# A minibinder against a BTB domain

A tyrosine stood out on the target, a BTB domain-containing protein from jawed vertebrates (Gnathostomata). It sat in a helix between a glutamate and a phenylalanine, where charged surface met a hydrophobic patch.

The target sequence was: MQYSHHCEHLLERLNKQREAGFLCDCTIEIGEFQFKAHRNVLASFSEYFGAIYRSTSENNVFLDQSQVKADGFQKLLEFIYTGTLNLDRDI

The starting minibinder was: SRADRIENRRLEALEEVLNAAREFLVFEVRSLERMGPSGPIIAGLVRARAALAATREAIRATERALREVRRRLAQ

Predicted structure:
Amino acid sequence: MQYSHHCEHLLERLNKQREAGFLCDCTIEIGEFQFKAHRNVLASFSEYFGAIYRSTSENNVFLDQSQVKADGFQKLLEFIYTGTLNLDRDI
Amino acid sequence: SRADRIENRRLEALEEVLNAAREFLVFEVRSLERMGPSGPIIAGLVRARAALAATREAIRATERALREVRRRLAQ
Repeated sequence: MQYSHHCEHLLERLNKQREAGFLCDCTIEIGEFQFKAHRNVLASFSEYFGAIYRSTSENNVFLDQSQVKADGFQKLLEFIYTGTLNLDRDI
Repeated sequence: SRADRIENRRLEALEEVLNAAREFLVFEVRSLERMGPSGPIIAGLVRARAALAATREAIRATERALREVRRRLAQ
């Protein structure tokens, strides 16, 4: 119980940082869309980002919009940072 | 019922996230395959492929649940 409240609090603050662009050291580009994020958060969830950041200091990561859609990535990114689905926004 | 409508929306949101995850995992596997074999890359591929399989299973389970809820809503 204590650990879940602590983790939720940390993620909430990291998500607010992401939305504001604060301390974001990564920009993911998909077509015309850009998403700011934290490298350590992305690499913790994805071996692809882990591999990228081990091999380069580049801030920008380009994803092929024919393979990864921007609206899908937005939903995934929000889930990574919150662990919640965006149900309540529409209910 | 209201409970069934809420459940349907929760399952639809879950399906959207799972489909986004599947899409990215397919891209991730393909990208790691192109990076060439190293210890970290091979380990990453094993984990990414397992995650993709699990995500596909979760999508199938979610689709089954949606069919059931929608059947109840049609009554």

All structures and binding outcomes here came from computation, with none measured in an experiment.

The binder's first helix lay across the site, with F27, E28, S31 and M35 around that tyrosine, the target's Y48. Its second helix reached the neighbouring target residue, E47. Each candidate made substitutions in the working design, meaning the best binder up to that point.

## The face of the first helix

The first candidate, A13→G/E23→L, was a predicted loss. Binder A13 had rested on target L85, while E23 had hydrogen-bonded to the backbone of target K69. Glycine tends to loosen helices and a leucine side chain cannot make that bond, but the variant had no reliable modelled position, and neither substitution could be singled out.

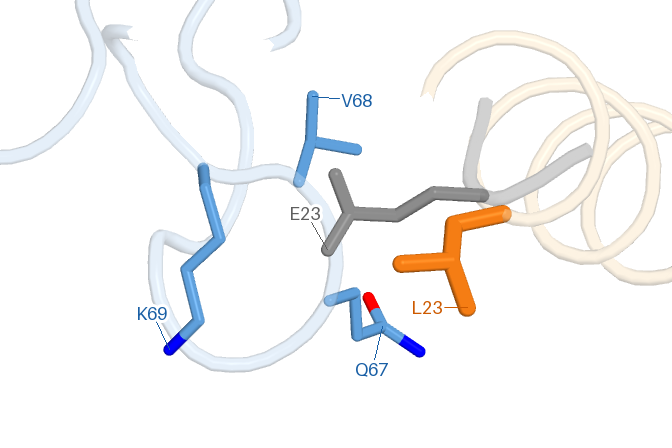
E23→L is shown with the old side chain in gray, the new one in orange, and target Q67, V68 and K69 in blue. Only one of the repeated predictions is pictured each time, with dashes for its possible hydrogen bonds; the text follows the consensus of the predictions, so the two can differ.

R10→M/V29→I/E57→R left predicted binding about the same. Methionine lay against target L87 as arginine had, suggesting that this contact needed no charge. Positions 29 and 57 made no lasting contact, though binder P40 now met target R54.

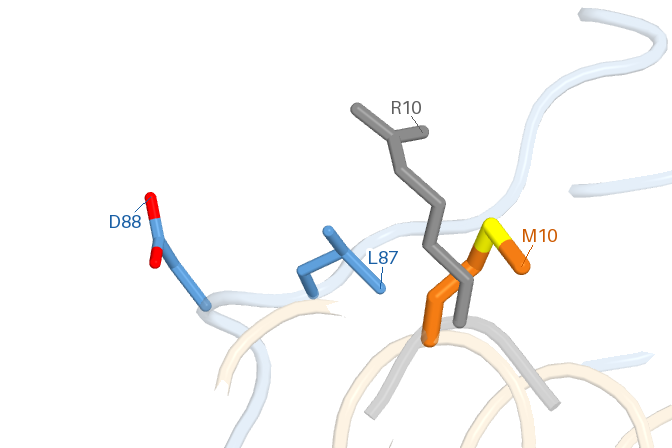
R10→M is shown beside target L87 and D88.

E16→W/E23→Q was expected to be a weaker binder. It removed the charge that paired binder E16 with target K75, and neutralised the side chain bonded to the backbone of target K69. The resulting complex was too uncertain to show new contacts.

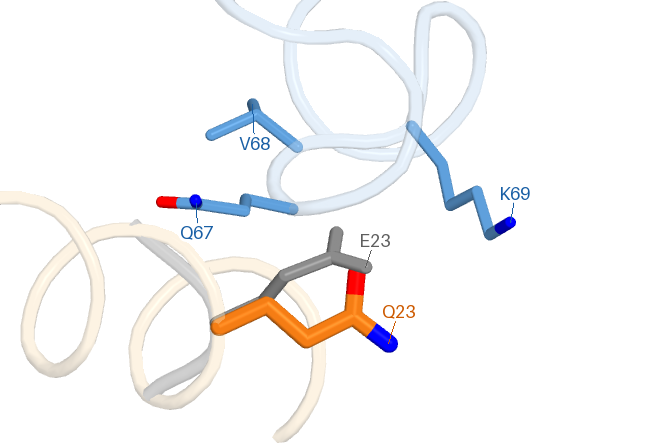
E23→Q appears with target Q67, V68 and K69.

With L14→V, the prediction hardly moved. The shorter valine gave up leucine's steady contact with target L85, so that contact appeared dispensable.

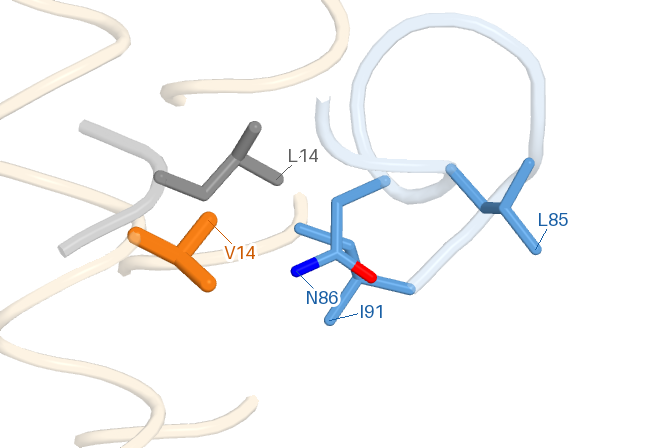
L14→V is drawn with target L85, N86 and I91.

E16→K/V17→I/F24→N brought a large predicted loss. Binder F24 had nestled among target F49, L63, V68, F73 and L76, poor surroundings for a polar asparagine. Lysine also reversed the charge facing target K75, and isoleucine altered the side chain facing target F79 and L85. No dependable arrangement emerged, and any of these might have contributed.

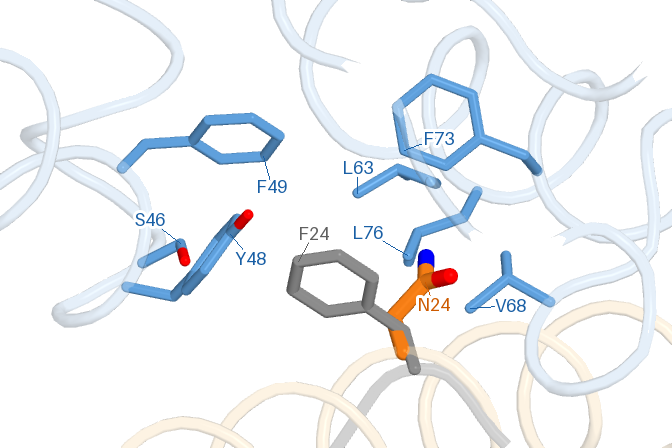
F24→N is laid onto the earlier design's pose, among target residues including F49, L63, V68, F73 and L76.

F24→L alone was expected to hurt. The variant could not be placed with confidence, even though leucine is hydrophobic. The target pocket around F49 and F73 probably needed the size or flat shape of the ring as well.

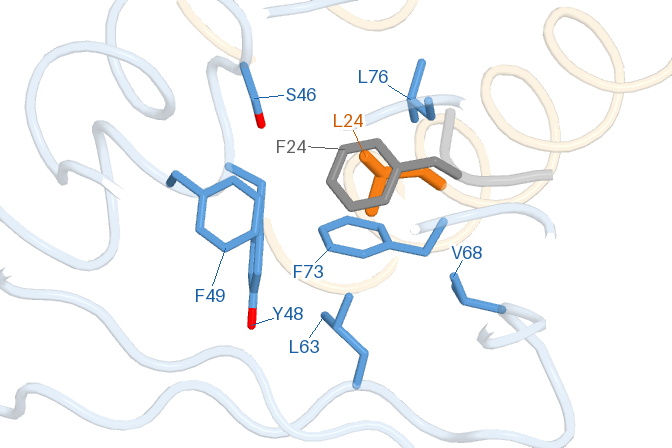
F24→L is shown amid target residues including F49, L63, V68, F73 and L76.

On its own, E23→Q made no real difference to predicted binding. Glutamine kept the hydrogen bond to the target's K69 backbone and still lay along Q67 and V68. In hindsight, that pointed to E16→W, alone or in combination, as the trouble in the earlier pair.

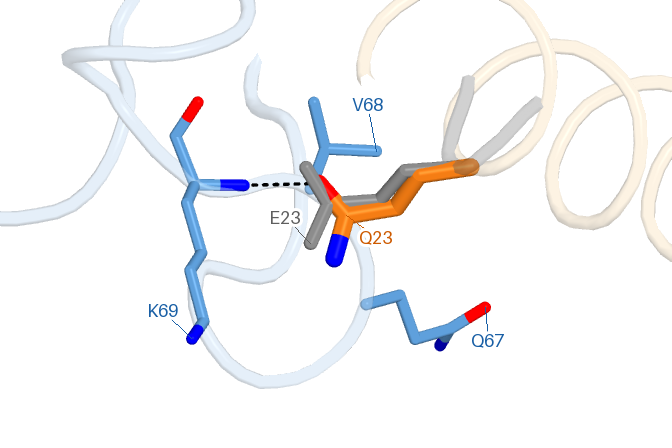
E23→Q is shown next to target Q67, V68 and K69.

A predicted loss followed R10→N/E23→D/F27→Y. The first two substitutions shortened side chains that had reached target L87 and the target's Q67–K69 loop. The third added a hydroxyl to a ring lodged against target Y48, L63, Q67 and V68. Burying it may have been costly, but without a trustworthy complex the cause stayed open.

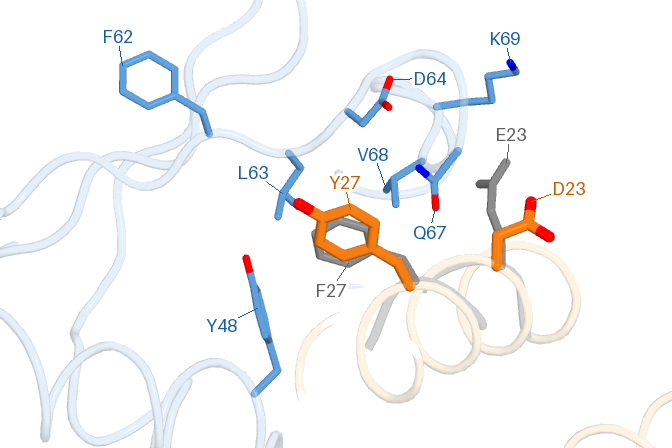
F27→Y and E23→D appear with target residues including Y48, L63, Q67, V68 and K69.

V17→L gave a predicted gain. Valine had touched target F79 and L85; leucine kept both and extended to L76, plausibly filling the hydrophobic patch better. Elsewhere, binder R9 picked up target I91, and binder E28 settled against target E47. This candidate replaced the start as the working design.

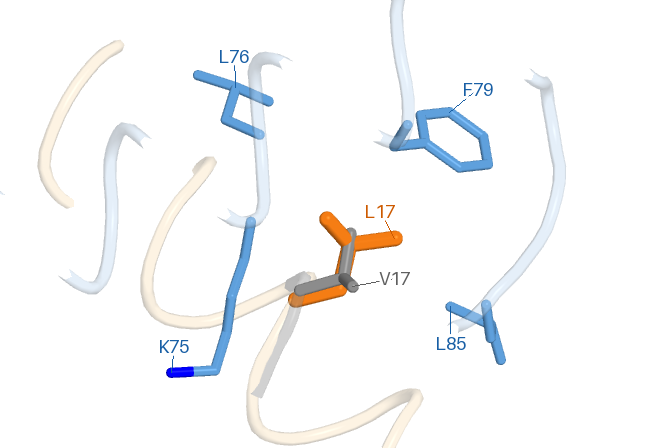
V17→L is shown with target K75, L76, F79 and L85.

## The flanks and the second helix

E16→D/E23→M/G44→R was expected to be a far weaker binder. It shortened the acid beside target K75, removed the hydrogen-bonding group facing target K69, and put a bulky arginine where glycine had just grazed target E47. Crowding was one possible reason, though the model offered no settled complex to check.

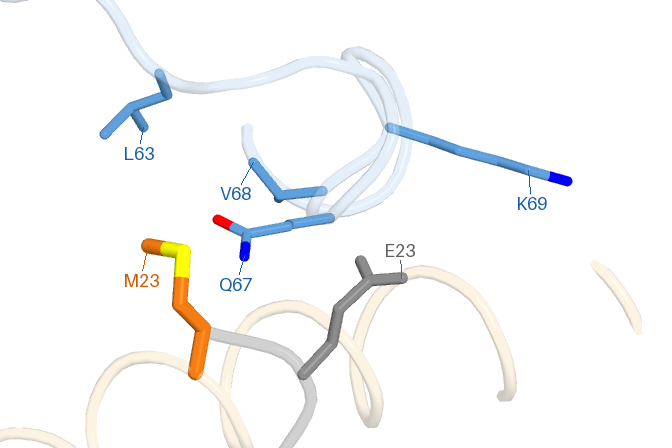
E23→M is drawn beside target L63, Q67, V68 and K69.

A13→D/A20→L/A48→L came out about even in predicted binding. On the target, the aspartate met L85 and L87, the first leucine reached K75 as well as G72, and the second leaned on E47. Binder E16 traded packing for a salt bridge with target K75, while binder R10 and L14 lost their contacts. The changes may have cancelled, and none was kept.

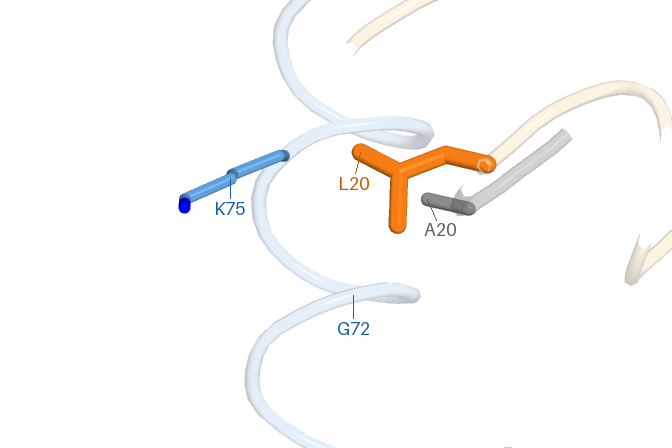
A20→L appears with target G72 and K75.

A51→R/E57→R, both in the second helix, was expected to help. Neither position had steadily touched the target; afterwards R51 only brushed target F45, and R57 still had no partner. The contacts did not explain the gain, but both substitutions entered the working design.

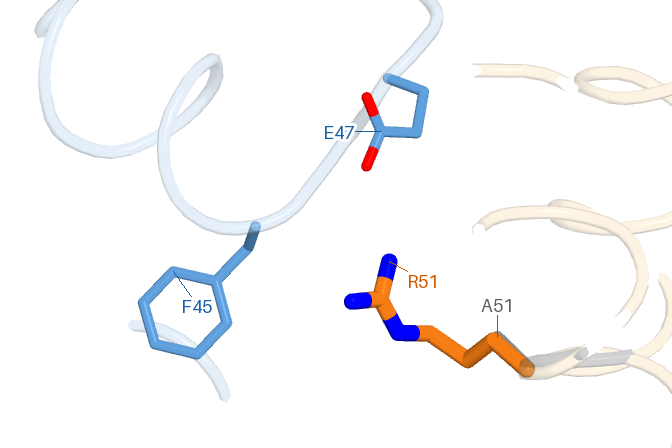
A51→R is shown near target F45 and E47.

L32→G produced a large predicted loss. Leucine's contact with target E47 vanished, binder E28 lost its packing and backbone hydrogen bond to the same residue, and binder M35 came away from target A51. Glycine probably removed support for these neighbours, loosened the first helix, or both.

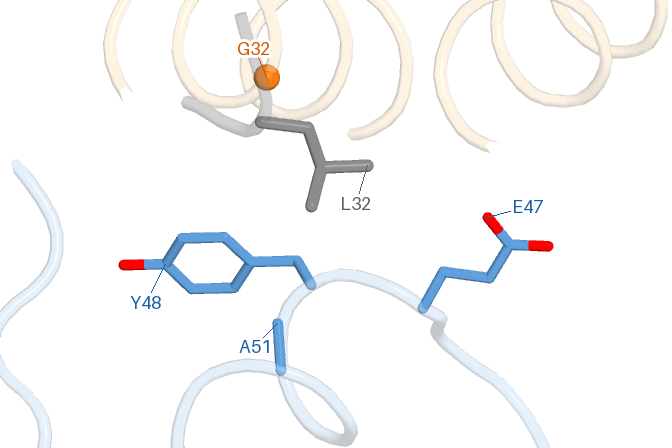
L32→G is drawn with target E47, Y48 and A51.

A21→Y/G44→A/A48→S was expected to be a stronger binder. Where A21 had only skimmed target L76, tyrosine lay against both F45 and L76, a natural setting for an aromatic ring. Binder A44 made firmer contact with target E47, while position 48 remained marginal. The credit could not be divided, and all three were carried forward.

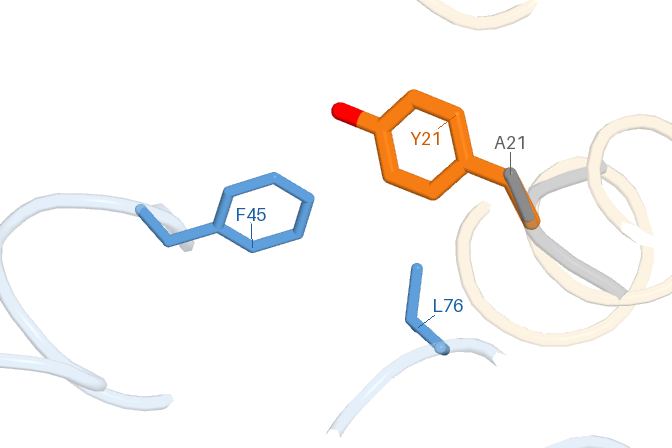
A21→Y is shown with target F45 and L76.

## The polar contacts

E23→A was neutral in the prediction. Alanine lost the hydrogen bond to the target's K69 backbone and scarcely reached Q67 and V68. At least in this working design, the bond seemed to add little.

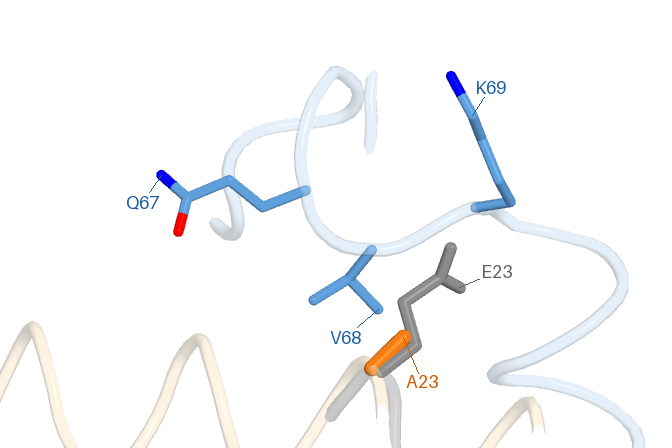
E23→A appears beside target Q67, V68 and K69.

Predicted binding held steady with R51→K. Arginine had lightly touched target F45 and E47, whereas lysine hydrogen-bonded to the F45 backbone. The positive charge was preserved, and the new bond brought no evident advantage.

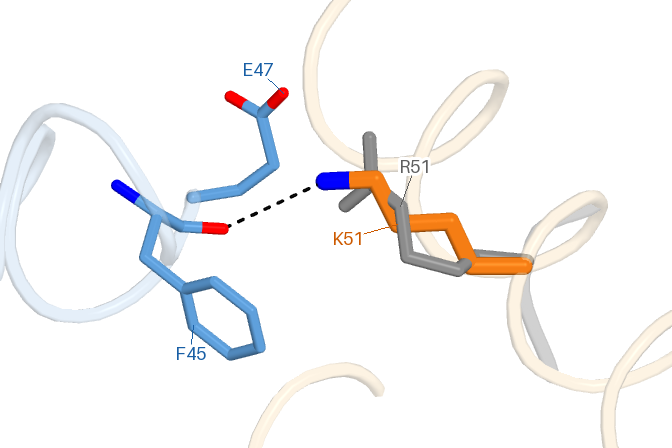
R51→K is drawn near target F45 and E47.

R9→S/E23→N/R30→E amounted to no predicted change. Asparagine lost the bond to target K69, but binder E30 formed one to target Q67, which arginine had only grazed. Position 9 went from no steady contact to a faint one with target L87. The working design stayed as it was.

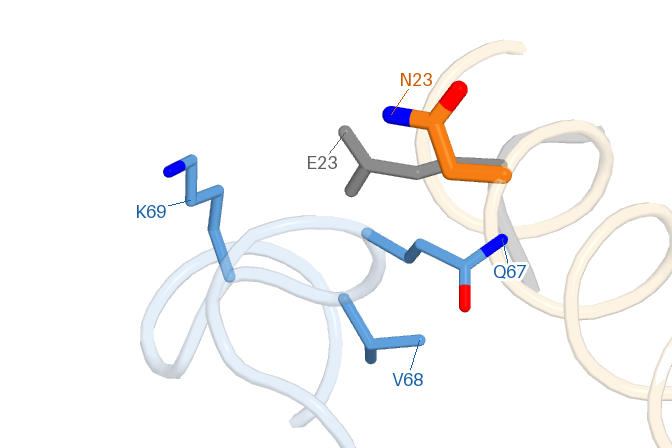
E23→N is shown with target Q67, V68 and K69.

E28→K/P40→Y/R47→H was expected to hurt severely. Binder E28 had hydrogen-bonded to target S46 and the backbone of E47 and Y48, an acceptor's role that lysine cannot fill. Histidine likely weakened the salt bridge from binder R47 to target E47, and tyrosine added bulk near target R54. The variant found no convincing placement, and these effects could not be separated.

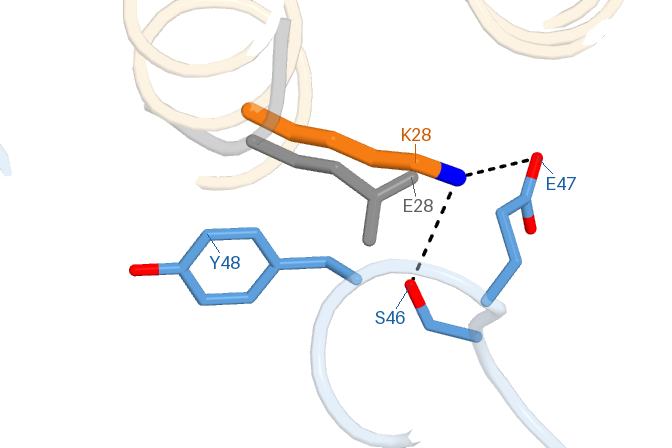
E28→K appears with target S46, E47 and Y48.

## The whole interface

The best design carried V17→L/A21→Y/G44→A/A48→S/A51→R/E57→R. Its interface was modelled with confidence, and it was expected to be a far stronger binder than the start.

Its sequence was: SRADRIENRRLEALEELLNAYREFLVFEVRSLERMGPSGPIIAALVRSRARLAATRRAIRATERALREVRRRLAQ

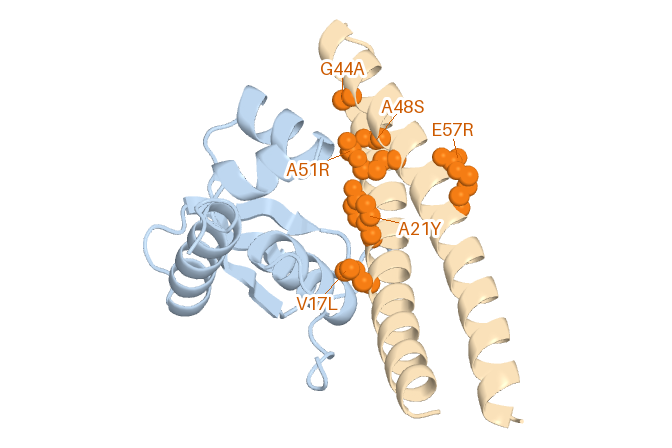
The final complex is shown with the target in pale blue, the binder in pale orange, and side chains that differ from the start as orange spheres.

The predictions favored a well-filled hydrophobic face on the binder's first helix. That meant leucine at 17 against target L76, F79 and L85, and phenylalanine at 24 against target F49, F73 and L76. Binder Y21 covered target F45, and binder F27 and M35 flanked target Y48, although none of those three was tested alone.

Around target S46 to Y48, the favored design offered a hydrogen-bond acceptor at E28, a small side chain at A44 and a positive charge at R47. Leucine at 32 was strongly preferred to glycine, even though it was not a steady contact in the final complex. Binder positions 10, 14 and 23 were more forgiving, and 51 accepted either arginine or lysine.

The clearest things to avoid, by these predictions, were trading the ring at 24 for a smaller side chain and putting glycine at 32. Reversing the charge at 16 or 28 and placing arginine at 44 also accompanied large predicted losses, though only in combination with other substitutions.